The target was a GCN5-related N-acetyltransferase from Eubacteriales.

Target sequence: MGTITYGRTLTVADYNRLRRAVGWDKIRKRQAQAGLAHSALVVAARDAEQTVGMARLVTDYGYVAYIADVVVSPEYQGRGIAKAMLGMILQHIKDQLEDGEQVMVFLLAAKGREAFYRPFGFLDRPNDTYGAGMSMWLKK

Starting antibody Fv, numbered sequentially along each chain (H: heavy, L: light, target residues unprefixed): VH: QVQLQESGAGLVKPSETLSLTCGVAGGSKGGYAISWIRQPPGKGLEWIGEIENSGGRLYNPSLKSRVTISVDTSKSQFSLKLSSVTAADTAVYYCARSDLPRVQNFYFQYWGQGTLVTVSS VL: DIQMTQSPSILSASVGDRVTITCRASQSISSYLAWYQQKPGKAPTLVIYDASTLHSGVPSRFSGTESGTEFTLTISSLQPDDFATYYCQQIDSFTLTFGQGTKLEIK

The predicted pose of the binder on its target:
């Protein structure tokens, strides 16, 4: 096993292959292209030529930031790759801030993965202060 | 046609702050990023950092503690500040543009003419 | 950071020669590499992007190829306008890095 390296480029083919590897549906090519192209940051983890992990940041650089598509290929899980990618995204967000500024960072954890995110400072919702996160799949 | 033009003082004293402005005219009004790249006389190119016209920034880690890149979106003007300069910071400074999608296209089709900044007492 | 190592540092050649310039990345960068040409006193200009795609207006005598982490710029029949310094640039990592340059001189 070689050293894991990290970059900011990711193909649609690798994006969908990684999604399928963890049991998620493929995203249509047009939508995947648009999402990757308009992400504020894409992080890809590589073992030599092979992309083995990804994560991406969606933000307008205002006060809200969403982290999407945090995936590590099953054979590479448990090696700190997701932690590294998330740390890079969080550092990028922090680097955009002036003194005294703050950003609400949020994500939708895969079921059963919530404990991974808590050490980074993510809070479950609902809680004593905030109501539940809400989502829907809107179809045309 | 995209046009880029660097401006600022060509002589800076050691320990002071180098300050340059890049004016951007023409081209797509969609998303793009401006990078600052420098070239010491007779030497190669070094990427300093980038800023999107929306404000997102990335810096070369070797310079990050001394660099601030900013944008005034109302004027399409981008600024570079490099603090605590030494003779090693003497270089031609370029601004260069890459168009969106930013993540996939970080090559530079458009370059300013460059401006020499000399760091000397 | 990804180190980009160019060879040779200086290349002497005559008009009409076939010349090659090599750029090696310290790690895999897929095809995320560009080539620039720079003439004295001028800004660099884009020649090739995505390792092998000619930028608009670049003569067809220029080509780019890749094998693993090694990238090659070839000029099939050198013209007087081609004497310049050439830089490769990787665009895969968070820090964009250039090779140190190859000066192509008239013999």
């Amino acid at each position: 096993m070689g050293t894991i390296t990290y970059g900011r480029t990711l193909t649609v083919a690798d994006y969908n292959r990684l999604r399928r590897a963890v049991g998620w549906d493929k995203i249509r090519k047009r939508q995947a292209q648009a999402g990757l192209a308009h992400s504020a940051l894409v992080v890809a983890a590589r073992d030599a030529e092979q992309t083995v992990g990804m994560a991406r940041l969606v933000t307008d650089y205002g006060y809200v930031a969403y982290i999407a598509d945090v995936v590590v290929s099953p054979e590479y899980q448990g090696r700190g790759i997701a932690k590294a990618m998330l740390g890079m995204i969080l550092q990028h967000i922090k680097d955009q801030l002036e003194d005294g500024e703050q950003v609400m960072v949020f994500l939708l954890a895969a079921k059963g993965r919530e404990a991974f995110y808590r050490p980074f400072g993510f809070l479950d919702r609902p809680n004593d202060t905030y109501g539940a996160g809400m989502s829907m799949w809107l179809k045309k | 046609q995209v046009q880029l033009q660097e401006s600022g003082a060509g002589l800076v004293k050691p320990s002071e702050t180098l300050s340059l402005t890049c004016g951007v005219a023409g081209g797509s009004k969609g998303g793009y990023a401006i990078s600052w790249i420098r070239q010491p006389p007779g030497k190669g190119l070094e990427w300093i950092g980038e800023i999107e016209n929306s404000g997102g920034r990335l810096y070369n880690p070797s310079l990050k503690s001394r660099v601030t890149i900013s944008v005034d979106t109302s004027k399409s003007q981008f600024s570079l500040k490099l603090s605590s300069v030494t003779a090693a910071d003497t270089a031609v400074y370029y601004c260069a543009r890459s168009d969106l999608p930013r993540v996939q296209n970080f090559y530079f089709q458009y370059w300013g003419q460059g401006t020499l900044v000399t760091v000397s007492s | 950071d990804i180190q980009m190592t160019q060879s040779p540092s200086i290349l002497s050649a005559s008009v009409g020669d076939r010349v090659t310039i090599t750029c090696r990345a310290s790690q895999s960068i897929s095809s995320y590499l560009a080539w620039y040409q720079q003439k004295p006193g001028k800004a660099p200009t884009l020649v090739i992007y995505d390792a092998s795609t000619l930028h608009s207006g670049v003569p067809s005598r220029f080509s780019g190829t890749e094998s693993g982490t090694e990238f090659t710029l070839t000029i099939s029949s050198l013209q007087p306008d081609d004497f310049a310094t050439y830089y490769c640039q990787q665009i895969d990592s968070f820090t964009l890095t250039f090779g140190q340059g190859t000066k192509l001189e008239i013999k």

Every structure and outcome here reflects a computed view of the interface, not a laboratory measurement.

## Design 1: L:Asp92

The first design put valine in place of L:Asp92 in CDR-L3. The aspartate had formed a salt bridge with Arg46, a hydrogen bond to Thr9 and a backbone-to-backbone hydrogen bond with Arg8. Predicted affinity for the target improved, and this became the running best.

Valine kept only the backbone bond. Elsewhere, L:Ser30 gained a hydrogen bond to Arg46, and H:Leu58 lost its contact with His92. The aspartate's polar contacts may not have repaid the cost of stripping water from its charge.

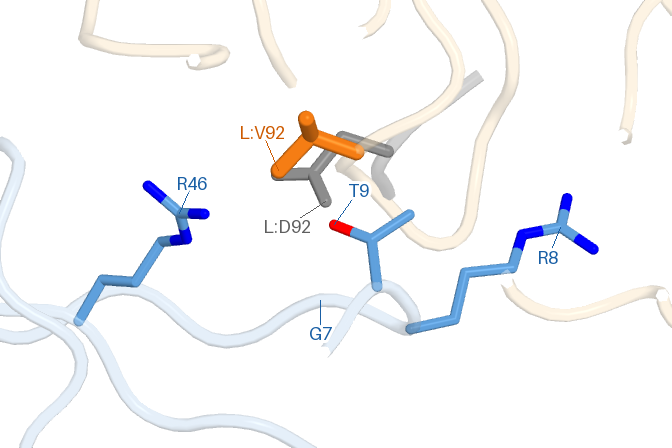
Valine (orange) in place of L:Asp92 (gray), with target residues Gly7, Arg8, Thr9 and Arg46 in blue. Throughout, dashed lines are the polar contacts of just the one model drawn; a bond that most other predictions lack is treated as absent in the text.

## Design 2: L:Ile91

Valine went in place of L:Ile91, which had only grazed Arg8 and Thr9. In terms of predicted binding, this was neither a gain nor a loss, and isoleucine stayed. The valine still brushed Thr9, suggesting that the missing carbon had contributed little.

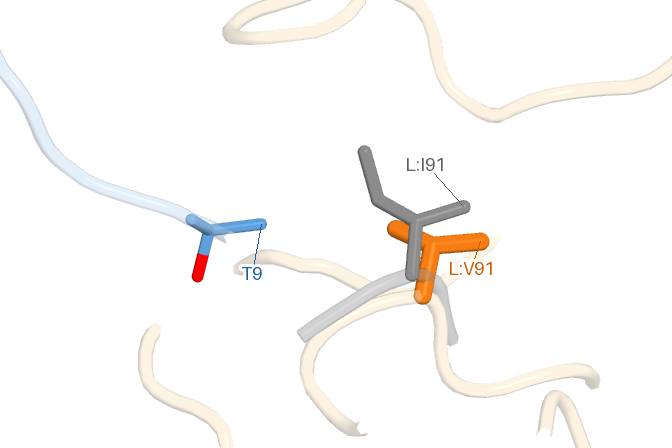
Valine in place of L:Ile91, beside target Thr9.

## Design 3: H:Asn105

Lysine went in place of H:Asn105, a CDR-H3 residue with no consistent target contact. Carrying this replacement, the modelled complex appeared more stable, and the design became the running best.

The lysine hydrogen-bonded to the backbone of Ala37, in a target helix, while L:Ser28 gained hydrogen bonds to Arg46 and Glu49. The longer side chain probably reached a carbonyl that asparagine could not.

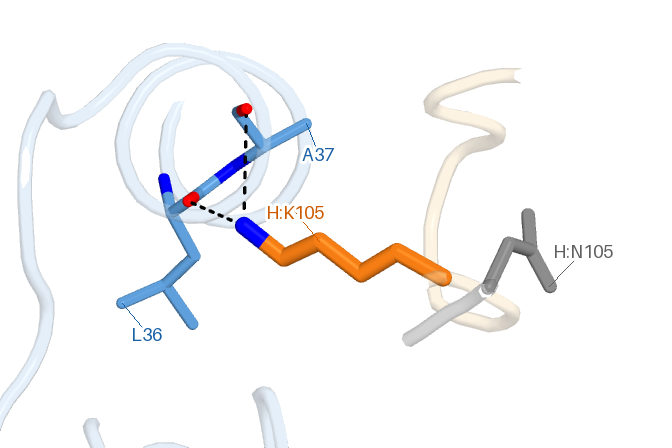
Lysine in place of H:Asn105, with target Leu36 and Ala37.

## Design 4: H:Gly56

This design had serine in place of H:Gly56 in CDR-H2, where glycine had lightly touched Tyr61 and Gln96. The predicted interface became neither stronger nor weaker, so the replacement was not kept. Serine lay against Tyr61 and hydrogen-bonded to it and to His92, but these bonds may simply have replaced equally good ones to water.

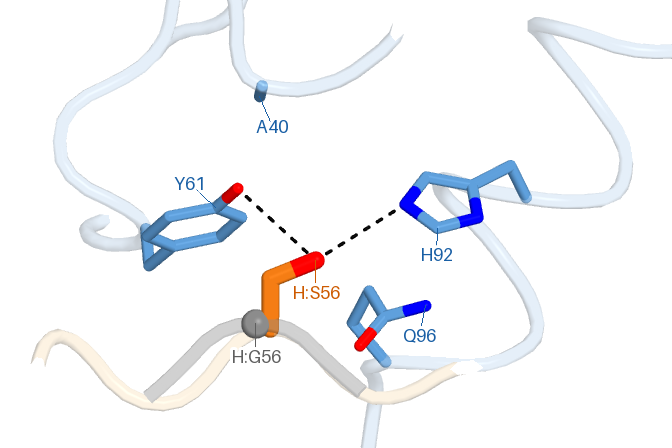
Serine in place of H:Gly56, with target Ala40, Tyr61, His92 and Gln96.

## Design 5: L:Phe94

Leucine went in place of L:Phe94 in CDR-L3. The phenylalanine had nestled among Tyr6, Gly7, Arg8, Leu41, Val43 and Met88, with its backbone hydrogen-bonded to Arg8. Predicted affinity was sharply reduced, and the running best stood.

Leucine kept the backbone bond but packed against Arg8 alone, and L:Ser28 lost its bond to Arg46. Although hydrophobic, leucine apparently lacked the reach and flat face needed to cover this patch.

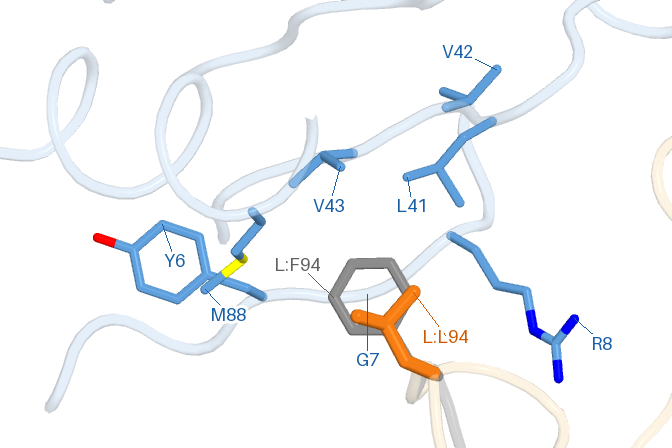
Leucine in place of L:Phe94, with target Tyr6, Gly7, Arg8, Leu41, Val43 and Met88.

## Design 6: H:Ser54 and L:Ser28

Methionine in place of H:Ser54 came together with aspartate in place of L:Ser28. The first serine had skimmed Tyr61. The second, in CDR-L1, had hydrogen-bonded to Arg46 and Glu49 and rested against Ala48 and Glu49. In terms of predicted binding, the pair was a step backward from the running best and was dropped.

Methionine only brushed Asp60 and Tyr61. Aspartate formed a salt bridge with Arg46 but sat against the negative Glu49, and L:Ser30 lost its bond to Arg46. Charge repulsion was a plausible cause, though neither replacement was tested alone.

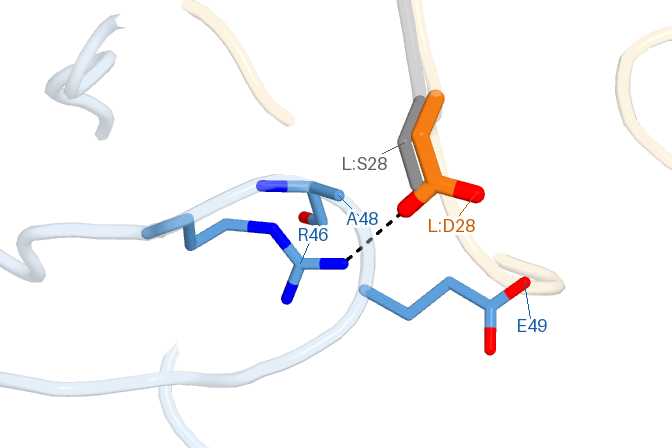
Aspartate in place of L:Ser28, with target Arg46, Ala48 and Glu49.

## Design 7: L:Val92

Aspartate returned in place of L:Val92, whose contact had been the backbone bond with Arg8. With aspartate, the modelled complex appeared less stable than the running best, so valine stayed.

The Arg46 salt bridge and Thr9 hydrogen bond came back, while L:Ser28 lost its bond to Arg46. As in Design 1, the added polar contacts seemed not to offset the cost of placing a charge here.

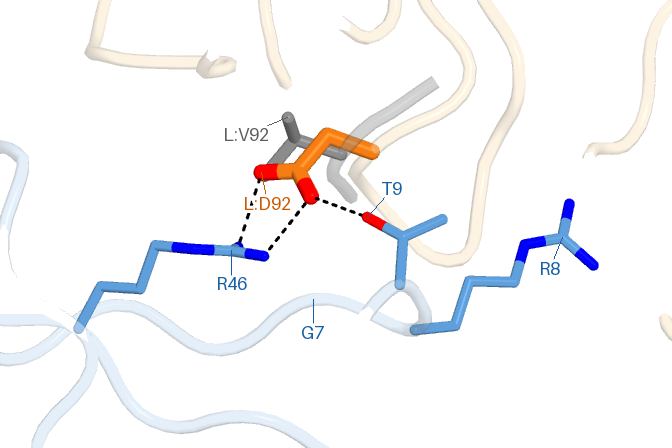
Aspartate in place of L:Val92, with target Gly7, Arg8, Thr9 and Arg46.

## Design 8: H:Lys105

Valine went in place of H:Lys105, which had bonded to the Ala37 backbone. Under this replacement the predicted interface became weaker, and lysine was retained. Valine found no lasting contact, and the bond from L:Ser28 to Arg46 disappeared. Like asparagine, valine was probably too short, and its side chain had no hydrogen-bond donor.

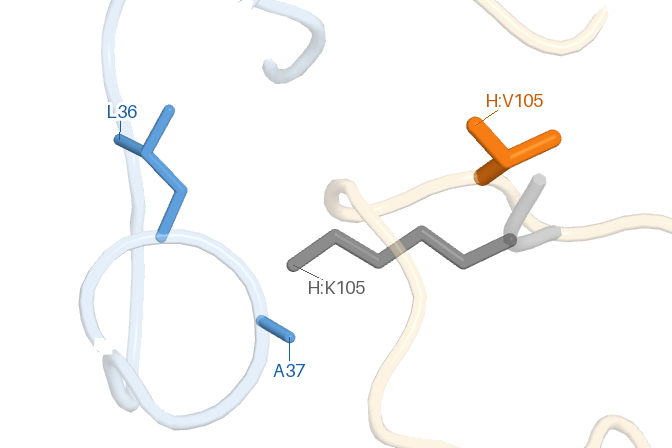
Valine in place of H:Lys105, with target Leu36 and Ala37.

## Design 9: L:Gln27 and L:Ser28

This design combined asparagine in place of L:Gln27 with glutamate in place of L:Ser28. The glutamine had leaned on Thr5, and the serine had contacted Arg46, Ala48 and Glu49. Computed affinity was reduced, and neither replacement was kept.

Asparagine scarcely reached Thr5. Glutamate lay against the like-charged Glu49 without the serine's hydrogen bonds, and L:Ser30 again lost its bond to Arg46. The echo of Design 6 suggested repulsion, although the looser Thr5 contact could also have mattered.

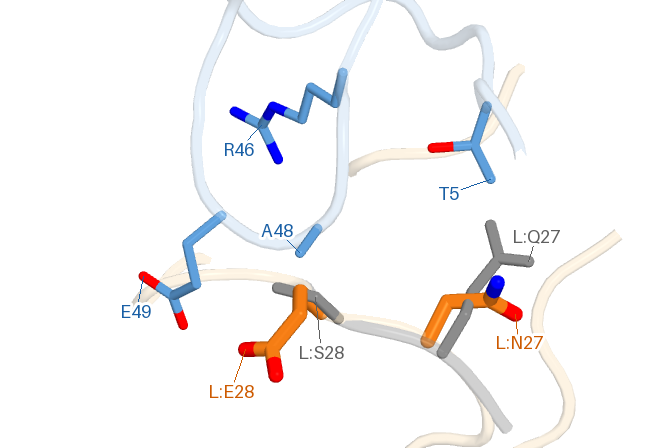
Asparagine in place of L:Gln27 and glutamate in place of L:Ser28, with target Thr5, Arg46, Ala48 and Glu49.

## Design 10: L:Phe94

Isoleucine went in place of L:Phe94, which had covered Tyr6, Gly7, Arg8, Leu41, Val43 and Met88. For predicted binding this was a large step backward, and phenylalanine stayed.

Isoleucine preserved the backbone bond to Arg8 but packed only against Gly7, while H:Leu58 regained contact with His92. A second aliphatic side chain thus seemed unable to fill the ring's space.

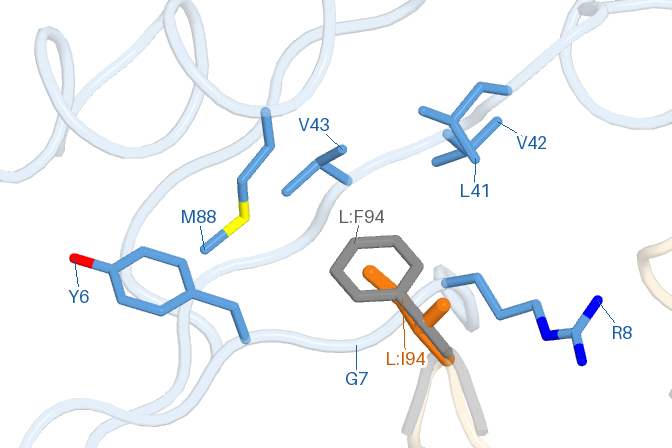
Isoleucine in place of L:Phe94, with target Tyr6, Gly7, Arg8, Leu41, Val43 and Met88.

## Design 11: H:Arg102 and L:Phe94

Lysine in place of H:Arg102, which had rested on Gln33, accompanied valine in place of L:Phe94, which had occupied the patch around Tyr6, Leu41 and Val43. Carrying both, the modelled complex appeared far less stable than the running best, and the pair was dropped.

The antibody could not be placed reliably on the target, so no contacts were available to explain the result. Designs 5 and 10 made loss of the ring the likelier cause, but the lysine's effect remained unknown.

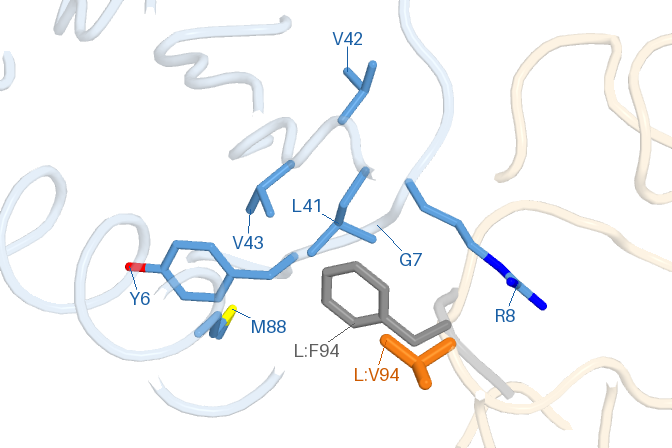
Valine in place of L:Phe94, with target Tyr6, Gly7, Arg8, Leu41, Val43 and Met88.

## Design 12: H:Glu52 and H:Arg57

CDR-H2 received serine in place of H:Glu52 and lysine in place of H:Arg57. The glutamate had grazed Ala40 and Tyr61. The arginine had lain against Gln96, with one hydrogen bond from its own backbone and another to that residue's backbone. Under these replacements the predicted interface became stronger, and both entered the running best.

Serine only brushed Tyr61, lysine kept just its backbone bond to Gln96, and L:Ser28 lost its bonds to Arg46 and Glu49. The contacts therefore did not explain the gain. Removing an unpartnered acid from the interface edge may have helped, but neither replacement could be credited alone.

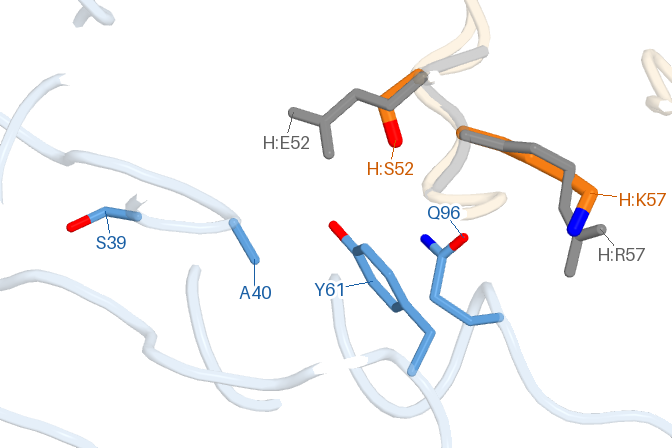
Serine in place of H:Glu52 and lysine in place of H:Arg57, with target Ser39, Ala40, Tyr61 and Gln96.

## Design 13: L:Val92

Aspartate again went in place of L:Val92, which by now touched Arg46 as well as bonding to the Arg8 backbone. Predicted affinity fell, and valine remained.

Aspartate restored its salt bridge to Arg46 and its bond to Thr9. L:Ser28 gained bonds to Glu49 and the Ala48 backbone, while L:Ser30 lost its bond to Arg46. Valine had now been preferred in three backgrounds with differing neighboring contacts, which pointed to a cost of the aspartate itself.

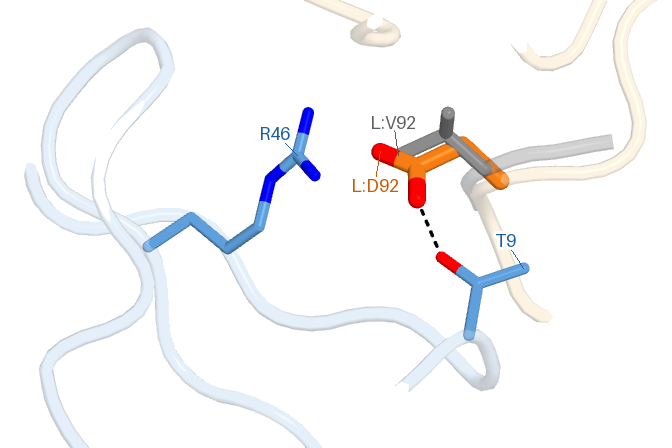
Aspartate in place of L:Val92, with target Thr9 and Arg46.

## Design 14: H:Gly55 and H:Lys57

Histidine in place of H:Gly55 was paired with aspartate in place of H:Lys57. The glycine had skimmed Tyr61 and Gln96, and the lysine's backbone had bonded to Gln96. In terms of predicted binding, this was a large step backward, and the running best stood.

Histidine made the same faint contacts, and aspartate hydrogen-bonded to Gln96. L:Ile91 traded its packing against Thr9 for a backbone bond to it. These small shifts did not account for the loss. The loop may have needed glycine's flexibility, or an acid may have been unwelcome near the helix bearing Asp95.

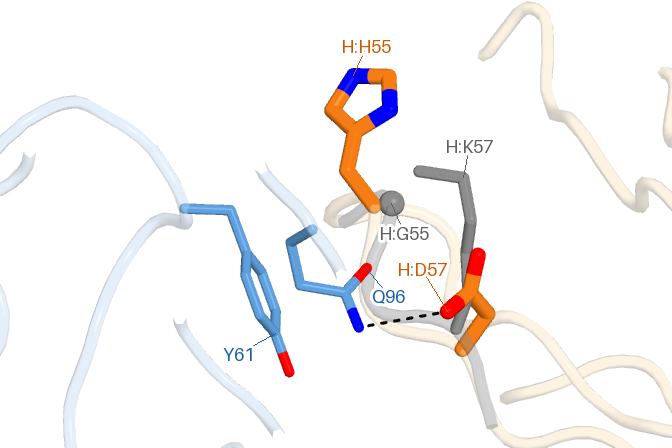
Histidine in place of H:Gly55 and aspartate in place of H:Lys57, with target Tyr61 and Gln96.

## Design 15: L:Gln27

Leucine went in place of L:Gln27, which had rested against Thr5. Carrying leucine, the modelled complex appeared as stable as the running best, and glutamine stayed. Leucine made the same contact, suggesting that it did not depend on the amide.

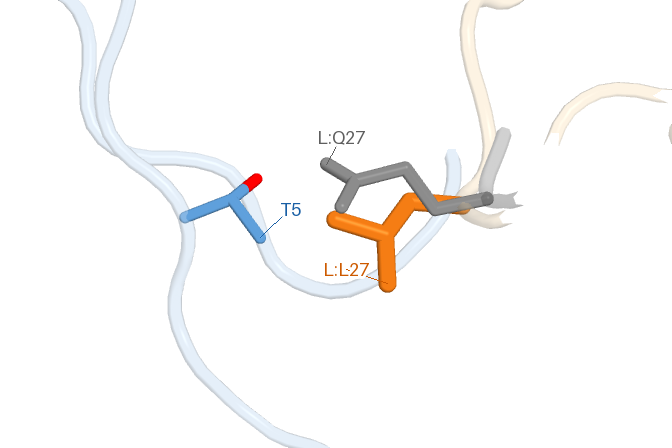
Leucine in place of L:Gln27, beside target Thr5.

## What the predictions favored

Design 12 was the best overall, with a confidently modelled interface and far better predicted binding than the start. It carried L:Val92, H:Lys105, H:Ser52 and H:Lys57.

Its sequence: VH: QVQLQESGAGLVKPSETLSLTCGVAGGSKGGYAISWIRQPPGKGLEWIGEISNSGGKLYNPSLKSRVTISVDTSKSQFSLKLSSVTAADTAVYYCARSDLPRVQKFYFQYWGQGTLVTVSS VL: DIQMTQSPSILSASVGDRVTITCRASQSISSYLAWYQQKPGKAPTLVIYDASTLHSGVPSRFSGTESGTEFTLTISSLQPDDFATYYCQQIVSFTLTFGQGTKLEIK

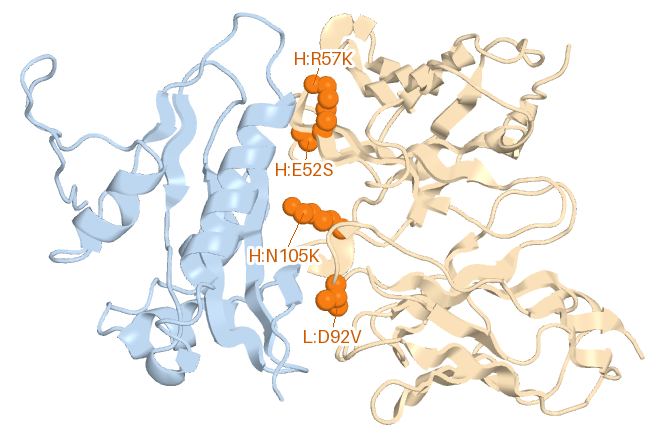
The whole final complex, with the target in pale blue, the binder in pale orange and the side chains that differ from the start as orange spheres.

The modelled interface centered on the target's Arg8. The backbones of L:Val92, L:Ser93 and L:Phe94 hydrogen-bonded to it, H:Glu50 paired with its charge, and H:Phe106 and L:Leu96 lay against it. Nearby, L:Tyr32, L:Ile91 and H:Val103 surrounded Thr9, and elsewhere H:Lys64 formed a salt bridge with Asp95. Most of these positions were never varied.

Among those that were, the predictions most strongly favored phenylalanine at L:94, with its ring covering the patch around Tyr6, Leu41 and Val43. They also favored a small nonpolar side chain over aspartate at L:92, and a long hydrogen-bond donor at H:105 to reach Ala37. Serine at H:52 and lysine at H:57 were supported only as a pair. The single replacements at L:27, L:91 and H:56 were tolerated without gain.

The predictions argued against smaller aliphatic residues at L:94, and against aspartate at L:92 despite its salt bridge. Less certainly, because each came with a second replacement, they disfavored acids at L:28 beside Glu49, and histidine at H:55 together with aspartate at H:57.